Supplementary Note: Sequence variants of a two-helix minibinder against an archaeal CheX-like domain

The binder covered a surface of its target where a helix ran into a loop, a mostly greasy patch with acidic residues around it. The target was a chemotaxis phosphatase CheX-like domain-containing protein from Archaea, and the binder was a minibinder of 64 residues.

Target sequence: MDRDELRKWIIEAVDNVLSTSFFTIVEPIIDGSPQAIEPKSGPIFHAWVELTEAENAIKIDLFFTSPFLNKITLDFLGIEEGTKLSNQDLTDMAEEIANMVAGEMVGKLGEKWLISLPTSKMETETTIAEGEVVICLTDMEGDVFFIALS

Starting binder sequence: DEEFERKAKLYEDKIEELTAQKEEKMEDAKGSGKKLKEVIEQFERPIEVLKEKLNRLIRKHENQ

A model of the two together, with the target as the first chain:
Amino acid sequence: MDRDELRKWIIEAVDNVLSTSFFTIVEPIIDGSPQAIEPKSGPIFHAWVELTEAENAIKIDLFFTSPFLNKITLDFLGIEEGTKLSNQDLTDMAEEIANMVAGEMVGKLGEKWLISLPTSKMETETTIAEGEVVICLTDMEGDVFFIALS
Amino acid sequence: DEEFERKAKLYEDKIEELTAQKEEKMEDAKGSGKKLKEVIEQFERPIEVLKEKLNRLIRKHENQ
Repeated sequence: MDRDELRKWIIEAVDNVLSTSFFTIVEPIIDGSPQAIEPKSGPIFHAWVELTEAENAIKIDLFFTSPFLNKITLDFLGIEEGTKLSNQDLTDMAEEIANMVAGEMVGKLGEKWLISLPTSKMETETTIAEGEVVICLTDMEGDVFFIALS
Repeated sequence: DEEFERKAKLYEDKIEELTAQKEEKMEDAKGSGKKLKEVIEQFERPIEVLKEKLNRLIRKHENQ
């Protein structure tokens, strides 16, 4: 799989999901580093999903800060700004976003690709394995999140 | 000013993109009232909310 094309496709998939369901416009950051992004108001919400076709596999990892995930979840649910959602609500939403992104990716990869059930956990920091493609994204207010592909 | 214009263009481009998608899907659904309603419901909310966010961006800039 061409890594540059996969990078392009995942950015398009995330853009589609966030713009249509979360009313959020994002753009990639060229010099973004996941280790440089410090969670200030809670854990990092890490959700992942695997896509498989025959011997081929792609793992998509999404890493959200608590403030960003809370903000876009309020927009999705139509709830007033300033409401603090529970950690369970945020883990559920992170998994749903991973599932939506996986669905968009299958549309690009082909119908034979299968989507795993999404999984999530809360983390105090992120660990990205060597060789993963890392994409950092920012919204119009400067909030960041990132994606790892493997 | 350049940052404002850049962000405003991003909102405008996305709204235009979603509007074009809505119009294309509405044309495809012309033979079915049910499909037409589903397309309108899918696109109306995000277009409306993005327009509101663009308007807030413009008002914030005008107050500076």

On the target, the patch centred on F23 and I25, with S19 and T20 on the neighbouring helix and M140 on a separate loop. D15, E27 and D75 supplied negative charge. The starting binder met this surface with two helices. From helix 1, R6 and K14 formed salt bridges with target E27 and D15, while K7, L10 and Y11 lay against M140. From helix 2, R45, P46, V49 and L50 covered F23, and K53 paired with D75. All structures and binding verdicts below came from computation; none was measured at the bench. Each variant was compared with the working design, meaning the best binder up to that point.

The first variant carried R6S, K14R, R45H and L50F. In the starting binder, R6 formed a salt bridge with target E27, K14 formed one with D15 and also rested on S19 and I25, R45 lay on F23, and L50 covered F23 and I25. The interface score for this combination was predicted to be likely worse than that of the working design, which stayed as it was. R14 kept the bridge to D15 and added a hydrogen bond to S19, H45 stayed on F23, and F50 reached S19, F23 and I25. S6, however, had no steady partner, and the unchanged K53 lost its hydrogen bond to the backbone of F23. Those two losses may have outweighed the gains, since serine has no charge to offer E27.

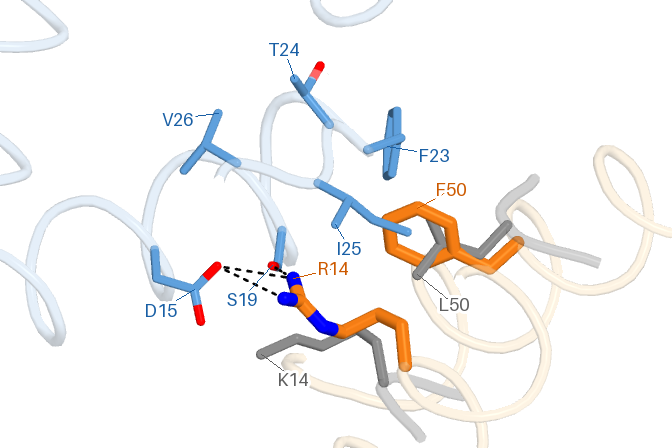
K14R and L50F near target residues D15, S19, F23 and I25, with the old side chains in gray, the new ones in orange and the target's residues in blue. Only one of the repeated predictions is pictured each time, with dashes for its possible hydrogen bonds; a bond that most other predictions lack is treated as absent in the text.

The next variant paired R45V with K53T. R45 packed against target F23, while K53 made a hydrogen bond to the backbone of F23 and a salt bridge with D75. In silico, the pair should lower affinity for the target by a large margin, and neither swap was kept. The model no longer placed the binder with confidence, so no new contacts could be read. A likely contributor was K53T, because threonine is uncharged and cannot form a salt bridge with D75.

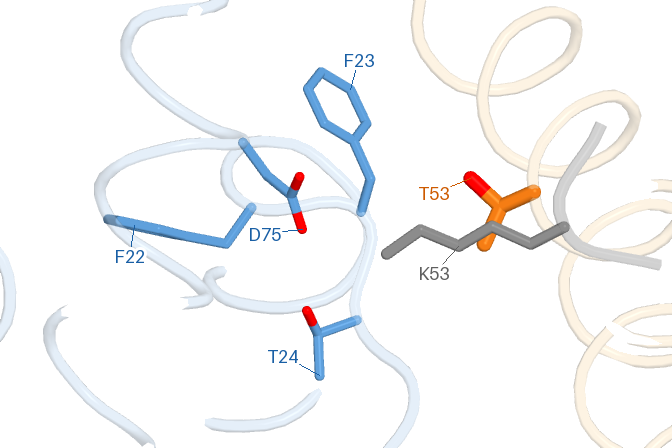
K53T near target residues F22, F23, T24 and D75.

I15F and P46V were then made together. I15, on helix 1, had no steady contact with the target, and P46, on helix 2, packed against T20 and F23. The two swaps may render the binder more potent at binding the target than the working design, by the model's estimate, and both were carried forward. V46 held the same two neighbours as the proline had, and F15 still had no steady contact. The listed contacts therefore did not explain the gain, and neither swap could be credited alone.

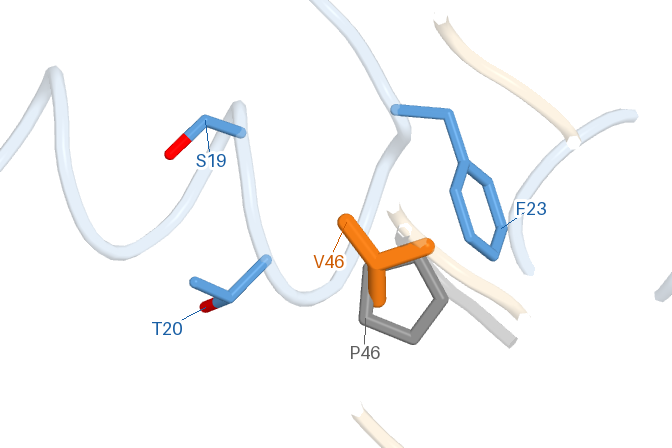
P46V near target residues S19, T20 and F23.

On that new background came E12F, K22Y and V49I. Neither E12 nor K22, both on helix 1, had a steady target contact, while V49 on helix 2 lay against F23. Relative to the working design, this variant probably binds better, according to the prediction, and all three swaps were carried forward. I49 stayed on F23, Y22 came just within reach of T20, and F12 touched nothing steadily. Isoleucine is larger than valine and may have covered F23 somewhat more fully, but the three swaps were not separated.

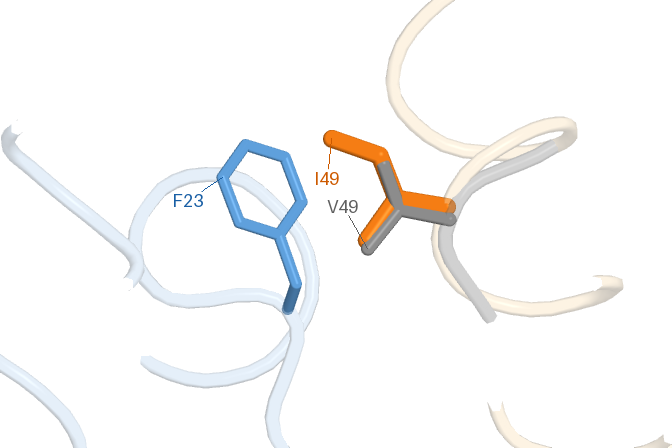
V49I near target residue F23.

A four-swap variant followed, with R6I, K7F, R45Q and L50Q. R6 held the salt bridge with target E27. K7 made a hydrogen bond to the backbone of M140 and packed on that residue. R45 lay on F23, and L50 on F23 and I25. In the presence of these swaps, binding to the target appears strongly diminished in the model, and the working design was unchanged. The predicted complex was too uncertain to give contacts. One plausible factor was L50Q, which put a polar side chain where a greasy one had faced F23 and I25, though any of the four could have contributed.

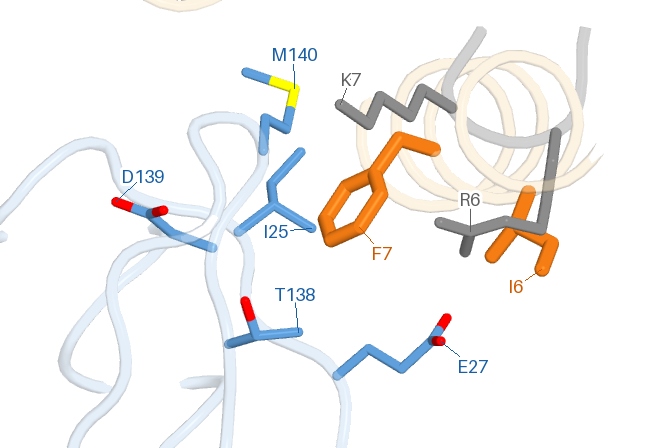
R6I and K7F near target residues I25, E27 and M140.

E17H, Q21L and R45V came next. E17 sat close to target D15, an unfavourable pairing of like charges. Q21 made a hydrogen bond to N16, and R45 packed on F23. The predicted interface score for this variant was likely worse than that of the working design, and the swaps were dropped. H17 gained a hydrogen bond to N16, V45 remained on F23, and Y22 now packed on T20, while L21 only grazed T20. Leucine's side chain cannot form the hydrogen bond that Q21 had made, but with H17 now bonded to N16, the contacts did not clearly account for the decline.

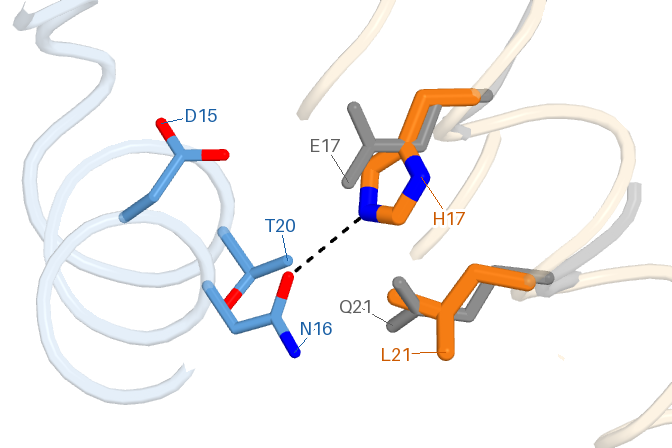
E17H and Q21L near target residues D15, N16 and T20.

The following variant combined K14M, Y22F and K53E. K14 bridged to target D15 and rested on S19 and I25, Y22 just reached T20, and K53 held both the backbone of F23 and the charge of D75. In silico, the combination should lower affinity for the target greatly, so the working design stood. No reliable arrangement of the complex emerged. The likeliest reason was charge: K53E set a negative side chain where a positive one had paired with D75, and methionine at position 14 could not pair with D15.

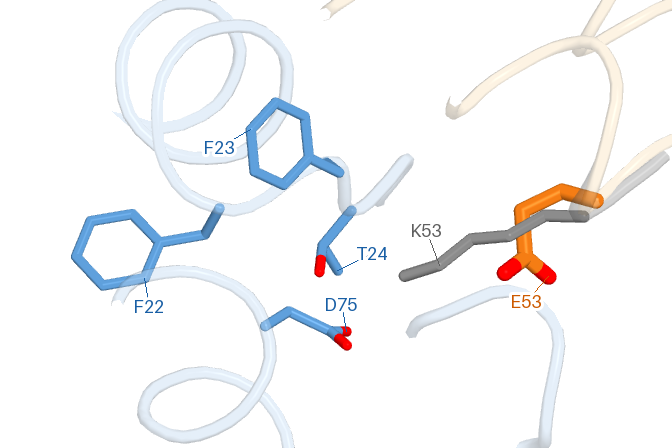
K53E, laid onto the earlier design's pose, near target residues F22, F23, T24 and D75.

R6K, L10F, K14H and K53V were tested as a set. R6 paired with target E27, L10 packed against M140, K14 held D15 with S19 and I25 alongside, and K53 joined the backbone of F23 and D75. The set may render the binder far less potent at binding the target than the working design, the model suggested, and it was not kept. Here too the placement was unreliable. Valine cannot carry the charge that K53 had offered D75, which may have mattered, but the contribution of each swap remained unknown.

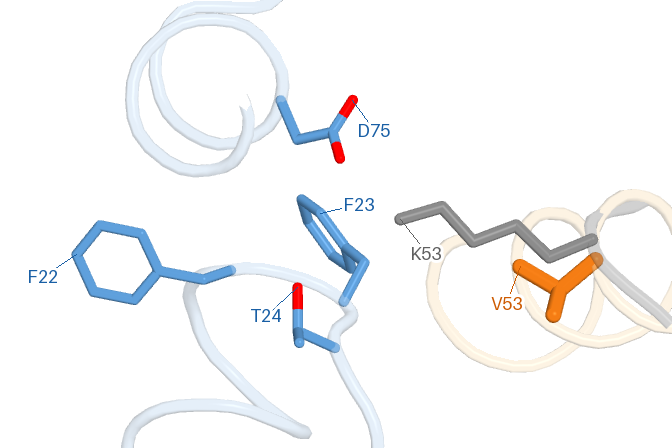
K53V, laid onto the earlier design's pose, near target residues F22, F23, T24 and D75.

Another helix 1 variant brought in K7S, L10H, Y11V and Q21Y. K7, L10 and Y11 all packed on target M140, with K7 also bonded to its backbone and Y11 also touching I25. Q21 made its hydrogen bond to N16. Relative to the working design, this variant probably binds much worse, by prediction, and none of its swaps was carried forward. The model gave no dependable contacts. Serine and valine are smaller than the residues they replaced, so thinner cover over M140 was a possible cause.

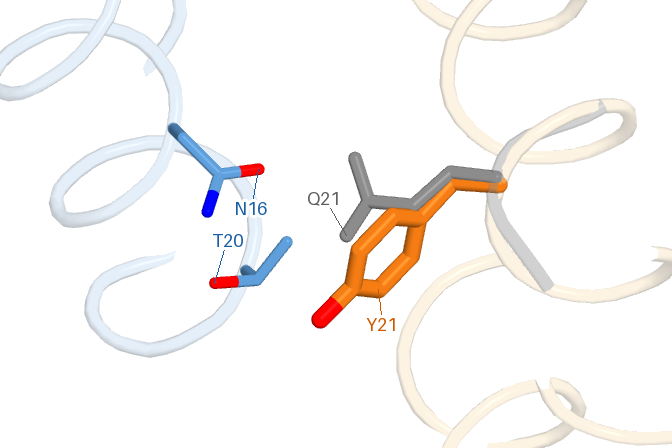
Q21Y, laid onto the earlier design's pose, near target residues N16 and T20.

Y11N, K14S, R45Y and L50T changed both helices. Y11 lay on target I25 and M140, K14 on S19 and I25 while bridging to D15, R45 on F23, and L50 on F23 and I25. In the presence of these swaps, binding to the target appears much diminished in the model, and the working design was retained. The pose was again uncertain. Serine lacks the charge that K14 had offered D15, and this loss may have been one of several.

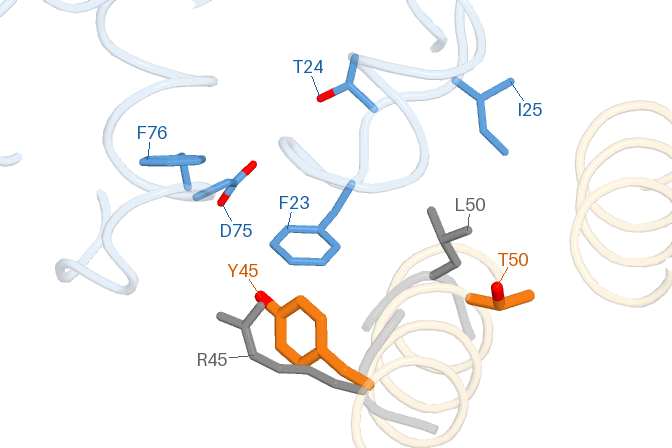
R45Y and L50T, laid onto the earlier design's pose, near target residues F23, I25, D75 and F76.

K7M and E17N were made together. K7 packed on target M140 and made a hydrogen bond to its backbone, and E17 remained close to the like charge of D15. The predicted interface score was likely far worse than that of the working design, and both swaps were set aside. M7 still packed on M140 but without the hydrogen bond, and N17 had no steady contact. Loss of the lysine's hydrogen bond may have contributed, but the contacts did not explain so large a fall.

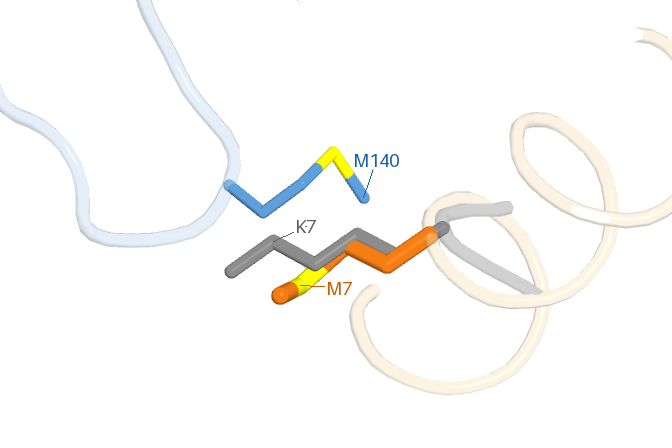
K7M near target residue M140.

L18F, R45A, I49L and L50I followed. L18 brushed target S19 and T20, R45 and I49 packed on F23, and L50 covered F23 and I25. In silico, these swaps together should lower affinity for the target severely, and the working design did not change. The model could not settle the complex. Most of the replacements were greasy for greasy, so polarity offered no simple explanation, and without readable contacts the cause stayed open.

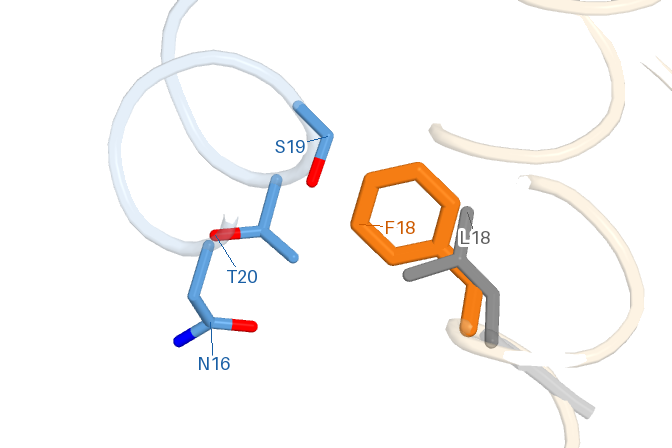
L18F, laid onto the earlier design's pose, near target residues N16, S19 and T20.

The next variant carried Y11M, L18V, E24K and L50F. Y11 packed on target I25 and M140, L18 brushed S19 and T20, E24 had no steady contact, and L50 lay on F23 and I25. These swaps may render the binder more potent at binding the target than the working design, as modelled, and all four were carried forward. M11 now packed on F23 and M140, V18 on S19, T20 and F23, and F50 on F23, while K24 touched nothing steadily. K14 and F15 also gained contact with F23, and Y22 made a hydrogen bond to the backbone of T20. The salt bridge between R6 and E27 was lost. Denser greasy cover around F23 was the probable reason for the gain, credited to the set and not to one swap.

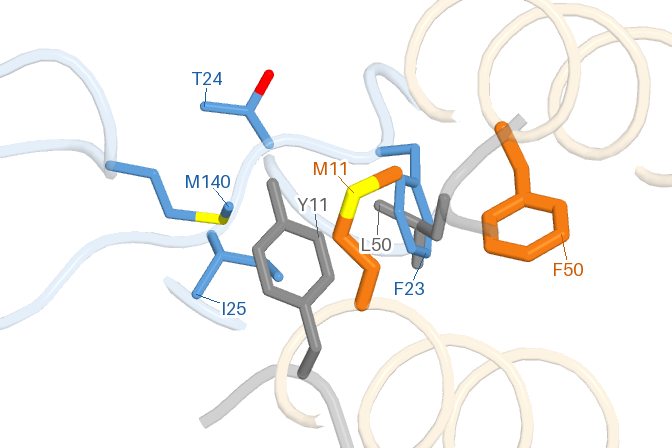
Y11M and L50F near target residues F23, T24, I25 and M140.

From this updated design, M11I, K14R, Q21F and R56H were introduced. M11 packed on target F23 and M140. K14 bridged to D15 and lay on S19, F23 and I25. Q21 was bonded to N16, and R56 formed salt bridges with D75 and E81. Relative to the working design, this variant probably binds far worse, in the model's reckoning, and it was not adopted. No trustworthy contacts remained. Histidine is often uncharged near neutral pH, so R56H may have weakened the pairing with D75 and E81, among other possible causes.

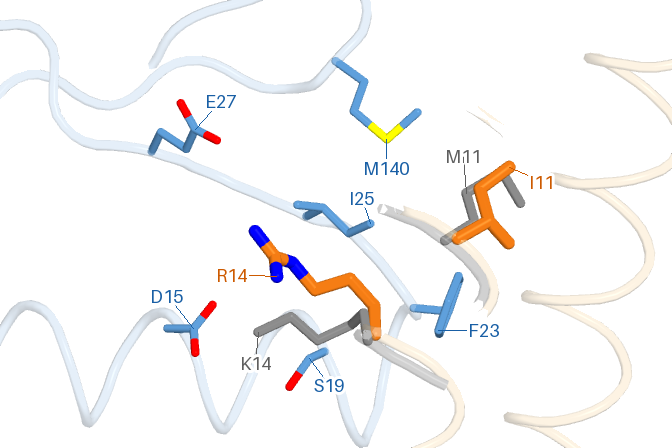
M11I and K14R, laid onto the earlier design's pose, near target residues D15, S19, F23, I25 and M140.

L10V, F15Q and V18L altered three helix 1 positions. L10 grazed target I25, F15 packed on F23, and V18 lay on S19, T20 and F23. In the presence of these swaps, binding to the target appears greatly diminished by prediction, and the working design was kept. V10 packed on M140, R6 regained its bridge to E27, M11 moved onto I25, and R45 returned to F23. Against that, Q15 had no steady contact, L18 only brushed S19 and T20, M11 and K14 left F23, and Y22 lost its bond to T20. The thinner cover of F23 by helix 1 probably mattered more than the contacts gained.

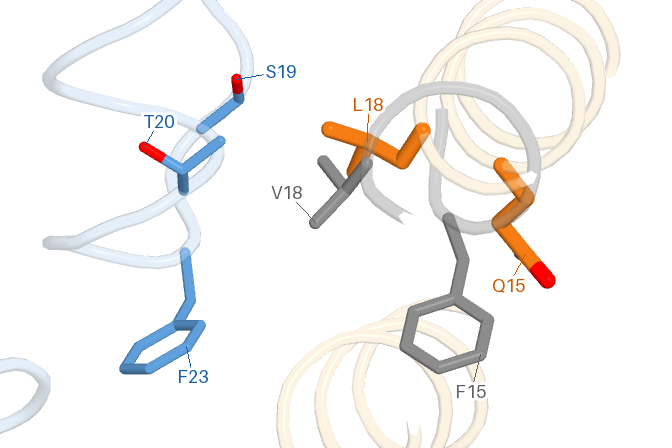
F15Q and V18L near target residues S19, T20 and F23.

M11E was paired with K25Y. M11 packed on target F23 and M140, and K25 just touched T20. The predicted interface score was likely far worse than that of the working design, and neither swap was kept. The binder could not be placed reliably. M11E probably weighed heavily, since it set a charged side chain against two greasy residues, although K25Y was not tested separately.

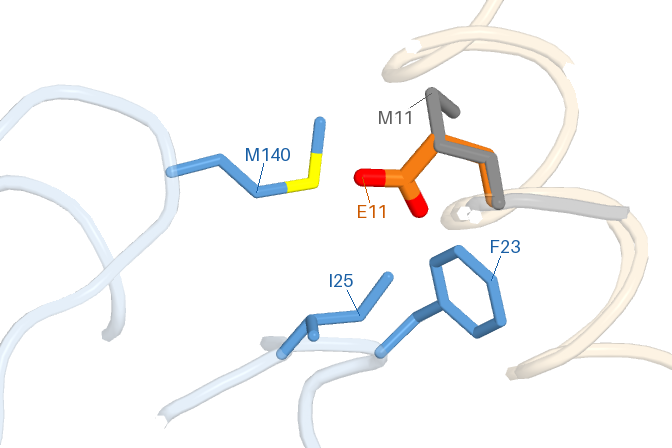
M11E, laid onto the earlier design's pose, near target residues F23, I25 and M140.

K7L, K14D and V18I were made in one variant. K7 packed on target M140, K14 bridged to D15 beside S19, F23 and I25, and V18 lay on S19, T20 and F23. In silico, the three should lower affinity for the target sharply, and the working design was left as it stood. Contacts could not be assigned. K14D was a likely contributor, because it placed a negative charge where a positive one had paired with D15.

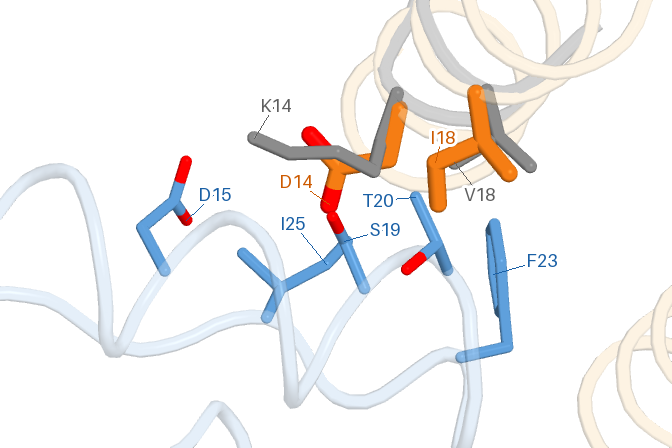
K14D and V18I, laid onto the earlier design's pose, near target residues D15, S19, T20, F23 and I25.

The overall best was therefore the variant that had brought in Y11M, L18V, E24K and L50F, on top of I15F, P46V, E12F, K22Y and V49I. It was predicted to bind far better than the starting binder, with a confidently modelled interface.

Final binder sequence: DEEFERKAKLMFDKFEEVTAQYEKKMEDAKGSGKKLKEVIEQFERVIEIFKEKLNRLIRKHENQ

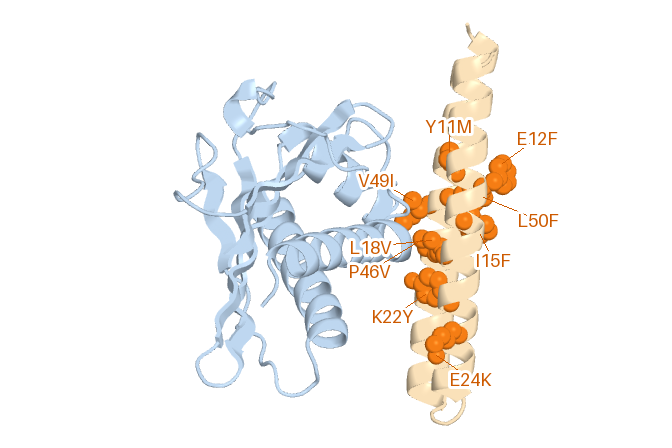
The whole final complex, with the target in pale blue, the binder in pale orange and the side chains that differ from the start as orange spheres.

Taken together, the predictions favored a binder that surrounded target F23 with greasy side chains and answered the nearby acidic residues with positive charge. In the final model, M11, F15 and V18 on helix 1 and V46, I49 and F50 on helix 2 all packed on F23. Position 50 appeared to want a greasy residue: phenylalanine occurred in both a losing and a winning set, while the sets with glutamine or threonine fell far. Isoleucine there also fell, so greasiness alone was not shown to suffice. At position 11, methionine was favored, and the sets with valine, asparagine, isoleucine or glutamate all lost.

Positive charge mattered most clearly at positions 14, 53 and 56, facing D15, D75, and D75 with E81. Every set that removed the charge of K14 or K53 was predicted to be far worse. Arginine at position 14 kept the bridge to D15 in the one variant where it could be seen, yet both sets containing it lost, so lysine remained the safer choice. K7, lying on M140, was best left alone, as all four of its replacements sat in sets that fell far. Q21, bonded to N16, likewise had no successful replacement. The bridge from R6 to E27 seemed dispensable, since the best design lacked it.

The predictions advised against acidic side chains at positions 11, 14 and 53, and against polar ones facing F23. Because every variant combined several swaps, these lessons describe tendencies, and single swaps would be needed to confirm them.